Tuning an antibody Fv against a bacterial lipoyl-binding domain

The surface covered by this antibody was a patch of beta strands and adjoining loops on a bacterial lipoyl-binding domain-containing protein. It mixed tryptophan, isoleucine, methionine and proline with acidic side chains and several lysines.

Target sequence: MSTELISEVTGTVWKILVQVGAGVTPDEPVLIVESMKMEIPVMSEEEGVLLALDVKEGDAVEDGQVVGQVGKRNG

Starting Fv: VH: QVQLVQSGAEVKKPGASVKVSCKASGYTFTAHSMEWVRQAPRQGLEWMGEIFPGIDYTRLNQKFKDRVTMTRDTSTSTVYMELSSLRSEDTAVYYCARISPPESGDYWGQGTLVTVSS VL: DIVMTQTPLSLSVTPGQPASISCRSSQSLLSSNGNTVLYWYLHKPGQPPQLLIYEVSNRFSGVPDRFSGSGSGTDFTLKISRVEAEDVGVYYCMQSSYAPPTFGGGTKVEIK

Structure prediction before any mutation:
């Protein structure tokens, strides 16, 4: 089962903090979007593994855009 | 305007700890990360870690992981870096910095000299 | 940690002449996410470091167009098309493709 990583803002991907294949938790940002001179973290809602990223640093993103996927390791 | 003002120089003995402050003004403190970089005498720059004050999250250079703590106080817009178990090689100028992509600006504190000597 | 090796260690340039600084990483900076996060900084005497180039080749706001960055994989270059007196200082590359971010050892640029 996987959950979507979604940008809640329109902006530019500033930093990607987690590599595909690494663990993620809901209290850690996966990536940062710069929007109107603010750094907005994109957080996973679920603990898991980062399965995919659909963006790279410097990419434009829109409010509501899916930027990646997180999957569970329990199983 | 954006300013980062750091605490003053410190002299410490080996084995002690130091806590350097960085007070931010001129922007929304919780909307930007803060990084710490040091430079030892006659040496290059070394990244120590960063804190995201809005979510109280830190990412630390593993070289310092057991000795460095980064914290923040959102009520005073201040970030702290504490380095413990000091050694002579920790003698350096310590900088806080807000480094952002092109539209947001690149701002550095004035630096804090920490001298570790017996 | 990724080791960043800069060459030359110092560079003495006649004003108005070009300069080129090389930065080599101990492994490819192209991450599994397709990113290459390579920055160039200038550290002038008595000032904090300042960002010149982000993500290999993009000039930061206010940086003159005589500065350009290029490269891929493990090999990166900063070029100054015409060195001016205000360009004196120590230039650092820094990678942030892989944690921890690491700096090169620096290249001192002086005017002859």

All structures, and all gains, losses and ties, were computational estimates rather than measurements. Residues are numbered sequentially along each chain, without an antibody numbering scheme. Each mutant was made from the best design so far, called the working design, and compared with it.

The first mutant carried light-chain Asn33Lys, in CDR-L1. The starting Fv could not be placed reliably on the target, so the contacts of its residues, including this asparagine, were unknown. Relative to the working design, the mutation made the predicted interaction weaker. The mutant's placement was also uncertain, leaving the loss unexplained.

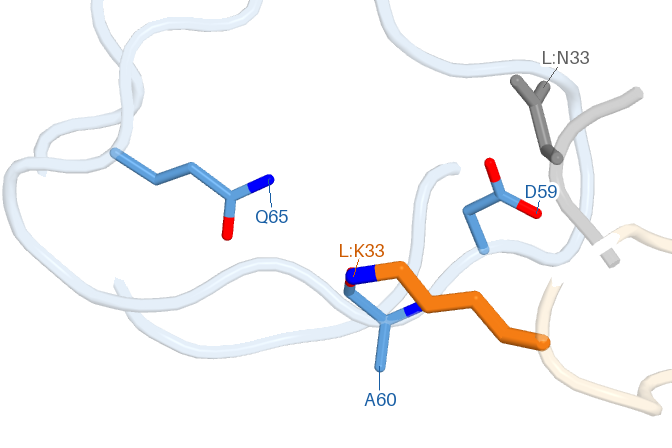
Light-chain Asn33Lys is overlaid near target Asp59, Ala60 and Gln65, with the old side chain gray, the new one orange and target residues blue. The close-ups each come from a single predicted structure, whose polar contacts are dashed; the description keeps to bonds found in a majority of the models.

Heavy-chain Phe52Val and Glu103Ala removed a ring from CDR-H2 and a charge from CDR-H3. In a word, the prediction for the pair was worse. No dependable complex emerged, and neither mutation could be blamed alone.

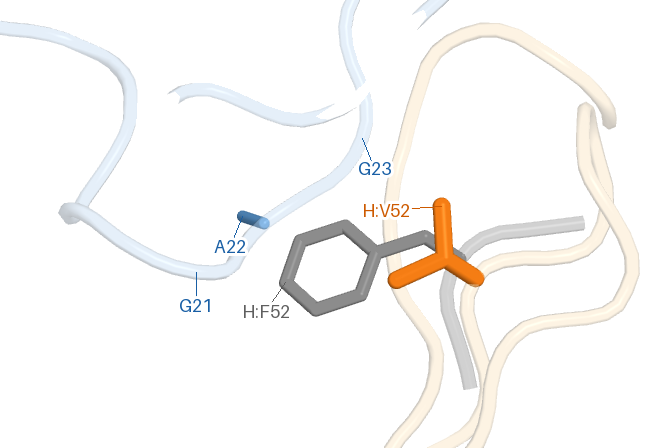
Heavy-chain Phe52Val is overlaid near target Gly21, Ala22 and Gly23.

Heavy-chain Ile55Tyr and Ser100Phe put aromatic rings into the same two loops. Following these mutations, the Fv was expected to bind more weakly. Rings need room to pack, but the model was too uncertain to show whether these had it.

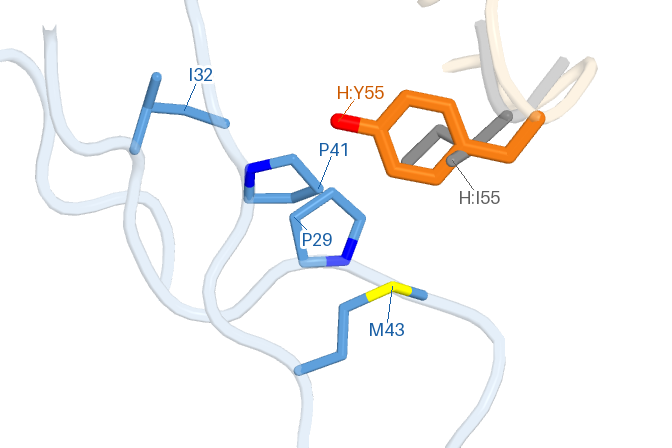
Heavy-chain Ile55Tyr is shown with target Pro29, Ile32, Pro41 and Met43.

Heavy-chain Glu50Phe and Ser100Lys took an acid from CDR-H2 and added a base to CDR-H3. The predicted outcome was a loss of affinity. Without trustworthy contacts, the effects of charge and size could not be separated.

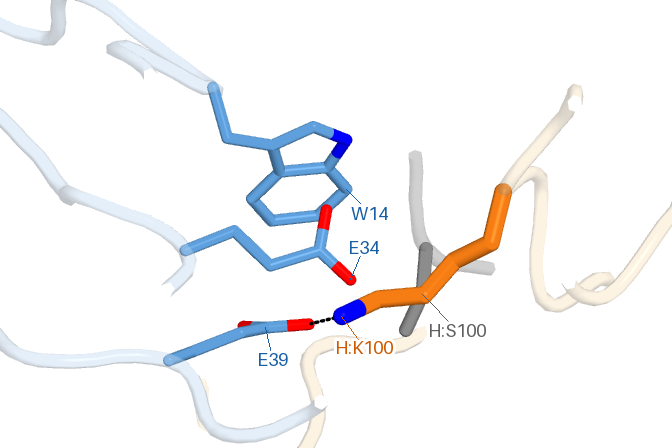
Heavy-chain Ser100Lys is shown with target Trp14, Glu34 and Glu39.

Heavy-chain Pro101His replaced a rigid CDR-H3 residue with a polar aromatic one. This made the modelled interaction neither stronger nor weaker. The binding geometry remained unresolved, and the working design kept its proline.

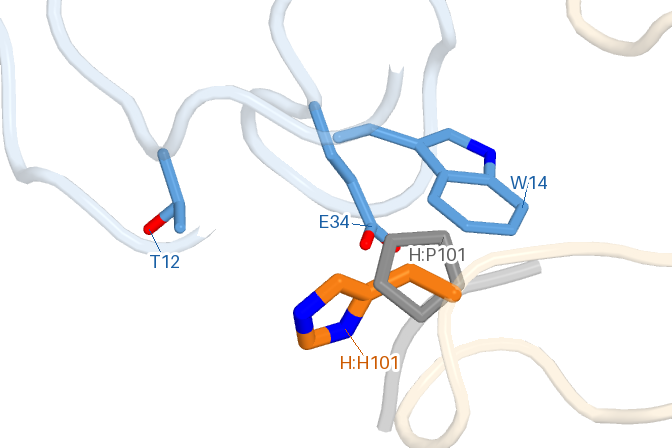
Heavy-chain Pro101His appears with target Thr12, Trp14 and Glu34.

Heavy-chain Pro101Asn put a small amide at the same position. The computed verdict was worse, again without a reliable structure. Since histidine had been tolerated, the position may have preferred the packing surface of a ring.

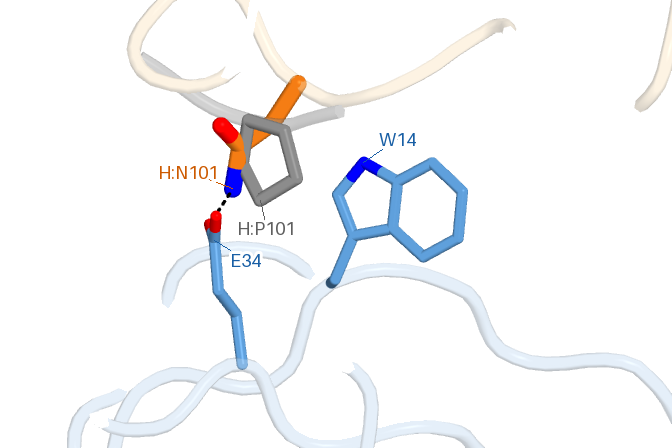
Heavy-chain Pro101Asn appears with target Trp14 and Glu34.

The next mutant combined heavy-chain Ala31Met in CDR-H1 with light-chain Gly34Pro in CDR-L1 and Glu55Lys in CDR-L2. With these changes, the Fv was predicted to bind more weakly. Added bulk, a constrained backbone or the reversed charge could each have contributed, and no firm contacts distinguished them.

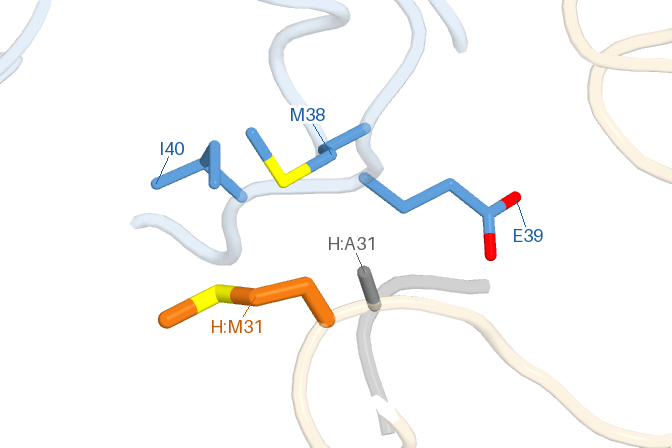
Heavy-chain Ala31Met is drawn with target Met38, Glu39 and Ile40.

Heavy-chain Tyr57Asn and Arg59Met removed a ring and a positive charge from CDR-H2. The computed result was lower affinity, with no settled geometry to explain it.

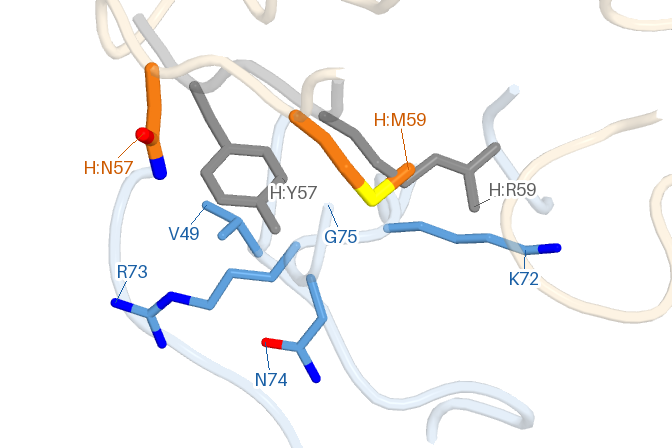
Heavy-chain Tyr57Asn and Arg59Met are overlaid near target Val49, Lys72, Arg73 and Asn74.

Heavy-chain Tyr57Arg and light-chain Asn35Asp introduced opposite charges into CDR-H2 and CDR-L1. Compared with the working design, still the starting Fv, they weakened the predicted interaction. This complex was also too doubtful to interpret.

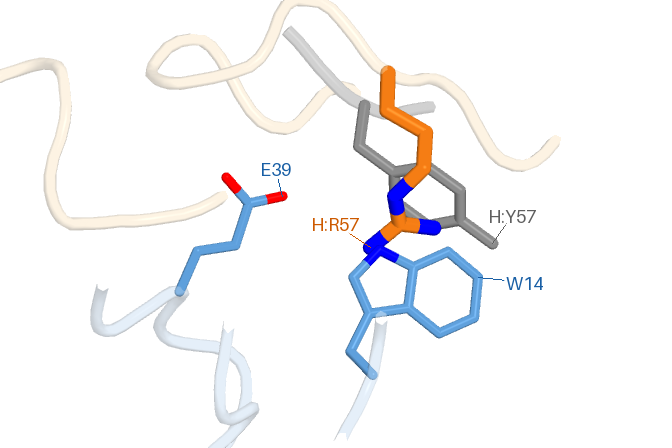
Heavy-chain Tyr57Arg is overlaid near target Trp14 and Glu39.

Heavy-chain Ser100Gly removed a small CDR-H3 side chain whose partners were unknown. Summed up in a word, the prediction was better, and this mutant became the working design. The Fv now had a credible position on the target, with the glycine just brushing target Trp14 and Glu39. So little contact suggested an indirect benefit: glycine may have relieved crowding or allowed a loop shape that serine disfavored. The earlier losses with phenylalanine and lysine here fitted that reading, although both had come with another mutation.

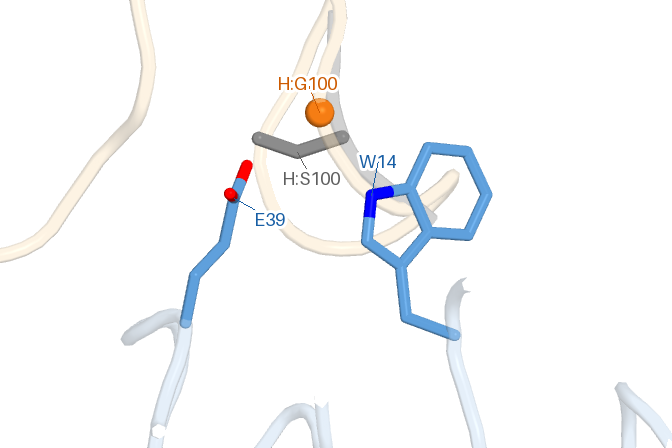
Heavy-chain Ser100Gly is shown with target Trp14 and Glu39.

Light-chain Ser96Asp changed a CDR-L3 residue that had no consistent contact with the target. Afterward, the Fv was expected to bind about as strongly as before, and serine was kept. The aspartate found no regular partner either, which probably explained the tie. Elsewhere, heavy-chain Ile55 lost its packing against target Met43 without evident cost.

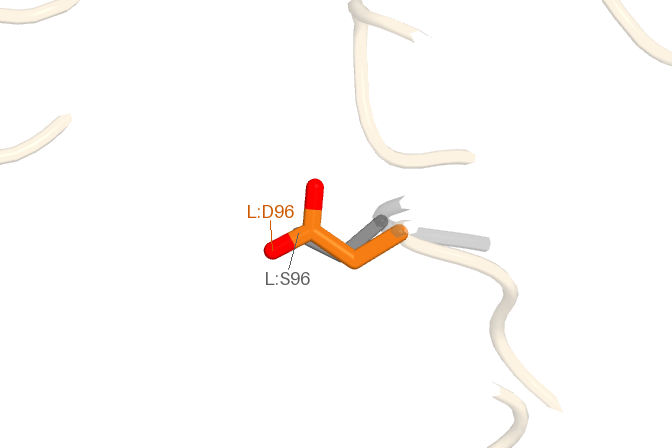
Light-chain Ser96Asp is shown with no target residue close enough to draw.

Heavy-chain Ile99Arg in CDR-H3 was paired with light-chain Val37His in CDR-L1. The isoleucine had only grazed target Trp14 and Glu39, and the valine had made glancing contact with target Glu57. The predicted outcome was a large gain of affinity, and both mutations were carried forward.

The histidine lay against target Trp14, Lys15 and Glu57 and hydrogen-bonded to Glu57, whereas the arginine made no lasting target contact. Light-chain Asn33 gained a backbone-to-backbone hydrogen bond with target Glu57, the light-chain Ser96 backbone bonded to target Lys15, and heavy-chain Ser104 settled against target Lys37. In exchange, heavy-chain His32 lost its hydrogen bond to the target Lys37 backbone, and heavy-chain Glu50 its salt bridge with target Lys15. Histidine offers both a flat face and polar nitrogens, which plausibly suited this mixed patch, but an indirect contribution from arginine could not be excluded.

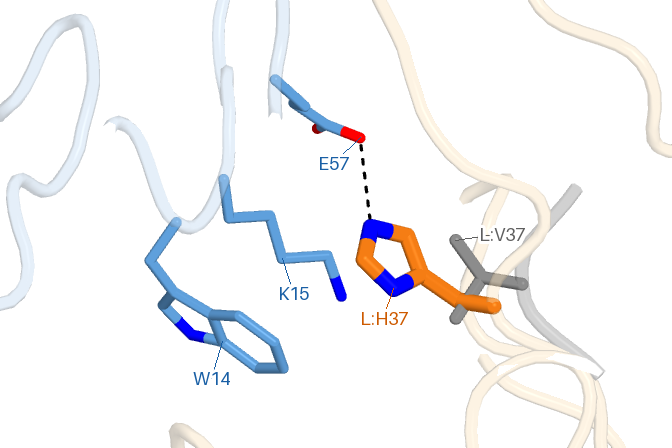
Light-chain Val37His is overlaid near target Trp14, Lys15 and Glu57.

Heavy-chain Tyr57Ser and Gly100Tyr came with light-chain Asn33Asp. On the target, the old tyrosine had rested against Glu28 and Pro29, the glycine had skimmed Trp14 and Glu39, and the asparagine had packed against Ile16 while bonding to the Glu57 backbone. Relative to the working design, the trio made the predicted interaction far weaker and was discarded. The Fv could no longer be placed reliably. Lost ring packing, a crowded CDR-H3 and repulsion near target Glu57 were all possible causes.

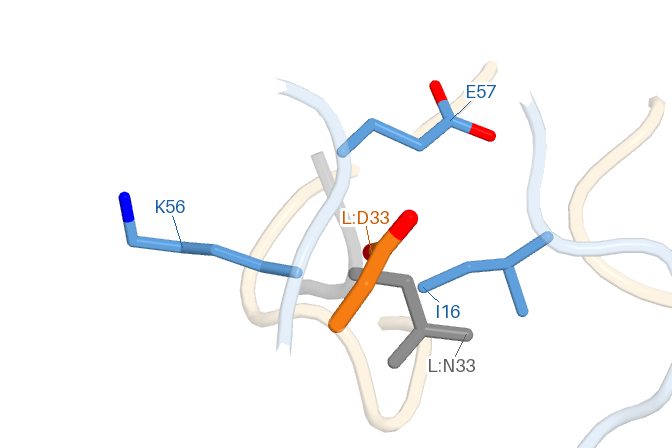
Light-chain Asn33Asp appears with target Ile16, Lys56 and Glu57.

Heavy-chain Glu103Gln was combined with light-chain Asn35Lys and Tyr39Asn, both in CDR-L1. The glutamate had lightly touched target Lys37, the asparagine's backbone had hydrogen-bonded to target Glu57, and the tyrosine had scarcely reached target Trp14. In a word, the computed result was better, and all three entered the working design.

The lysine kept the backbone bond and also packed against target Glu57, while light-chain His37 lost its own packing there. The glutamine stayed in slight contact with target Lys37, and the new asparagine had no stable target partner. A positive charge beside the target's glutamate may have helped, though no mutant isolated it.

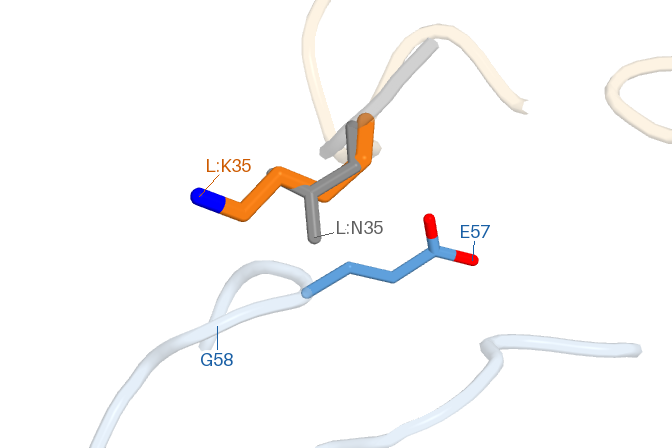
Light-chain Asn35Lys appears with target Glu57 and Gly58.

Heavy-chain Phe52Trp and Pro102Gln changed residues that had packed against target Ile32 and Trp14, respectively. Following these mutations, the Fv was predicted to bind far more weakly, and neither was kept. The new contacts could not be trusted. Tryptophan may have been too large for its place in CDR-H2, or glutamine may have cost CDR-H3 its rigidity and nonpolar packing.

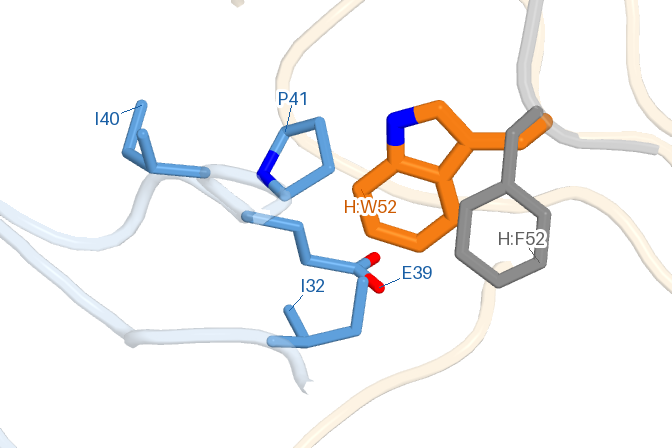
Heavy-chain Phe52Trp is overlaid near target Ile32, Glu39, Ile40 and Pro41.

The best design overall carried heavy-chain Ile99Arg, Ser100Gly and Glu103Gln with light-chain Asn35Lys, Val37His and Tyr39Asn. It was predicted to bind far better than the start, through a confidently modelled interface.

Final Fv: VH: QVQLVQSGAEVKKPGASVKVSCKASGYTFTAHSMEWVRQAPRQGLEWMGEIFPGIDYTRLNQKFKDRVTMTRDTSTSTVYMELSSLRSEDTAVYYCARRGPPQSGDYWGQGTLVTVSS VL: DIVMTQTPLSLSVTPGQPASISCRSSQSLLSSNGKTHLNWYLHKPGQPPQLLIYEVSNRFSGVPDRFSGSGSGTDFTLKISRVEAEDVGVYYCMQSSYAPPTFGGGTKVEIK

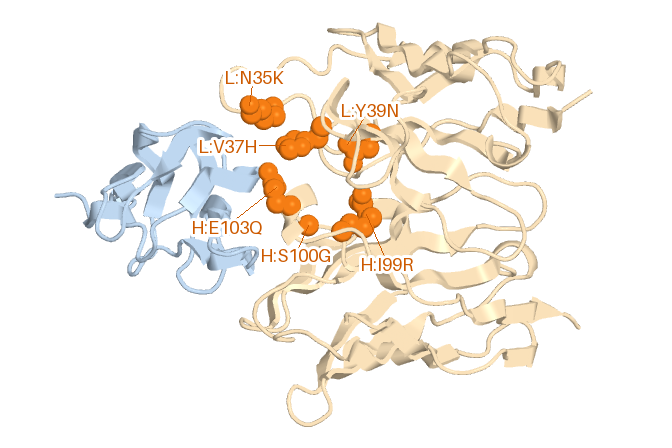
The whole final complex is shown with the target pale blue, the Fv pale orange and the side chains that differ from the start as orange spheres.

In the heavy chain, the predictions favored nonpolar and aromatic side chains for packing: Phe52 against target Ile32, Ile55 against target Pro29, Pro41 and Met43, Tyr57 against target Glu28 and Pro29, and Pro101 and Pro102 against target Trp14. Small residues supplied hydrogen bonds, from heavy-chain Ala31 and Ser33 to target Glu39 and from heavy-chain Ser104 to the target Lys37 backbone. Glycine at heavy-chain position 100 was the only gain traced to a single mutation.

In the light chain, they favored neutral polar or basic residues around target Glu57, with Asn33 and Lys35 bonding through their backbones and His37 through its side chain. That histidine also covered target Trp14 and Lys15, while the light-chain Ser96 backbone held the same lysine.

The changes to avoid, mostly inferred from combined mutations, were bulk at heavy-chain position 100, replacement of heavy-chain Phe52, Tyr57 or Pro102, asparagine at heavy-chain position 101, either charge at light-chain position 33, and an acid at light-chain position 35.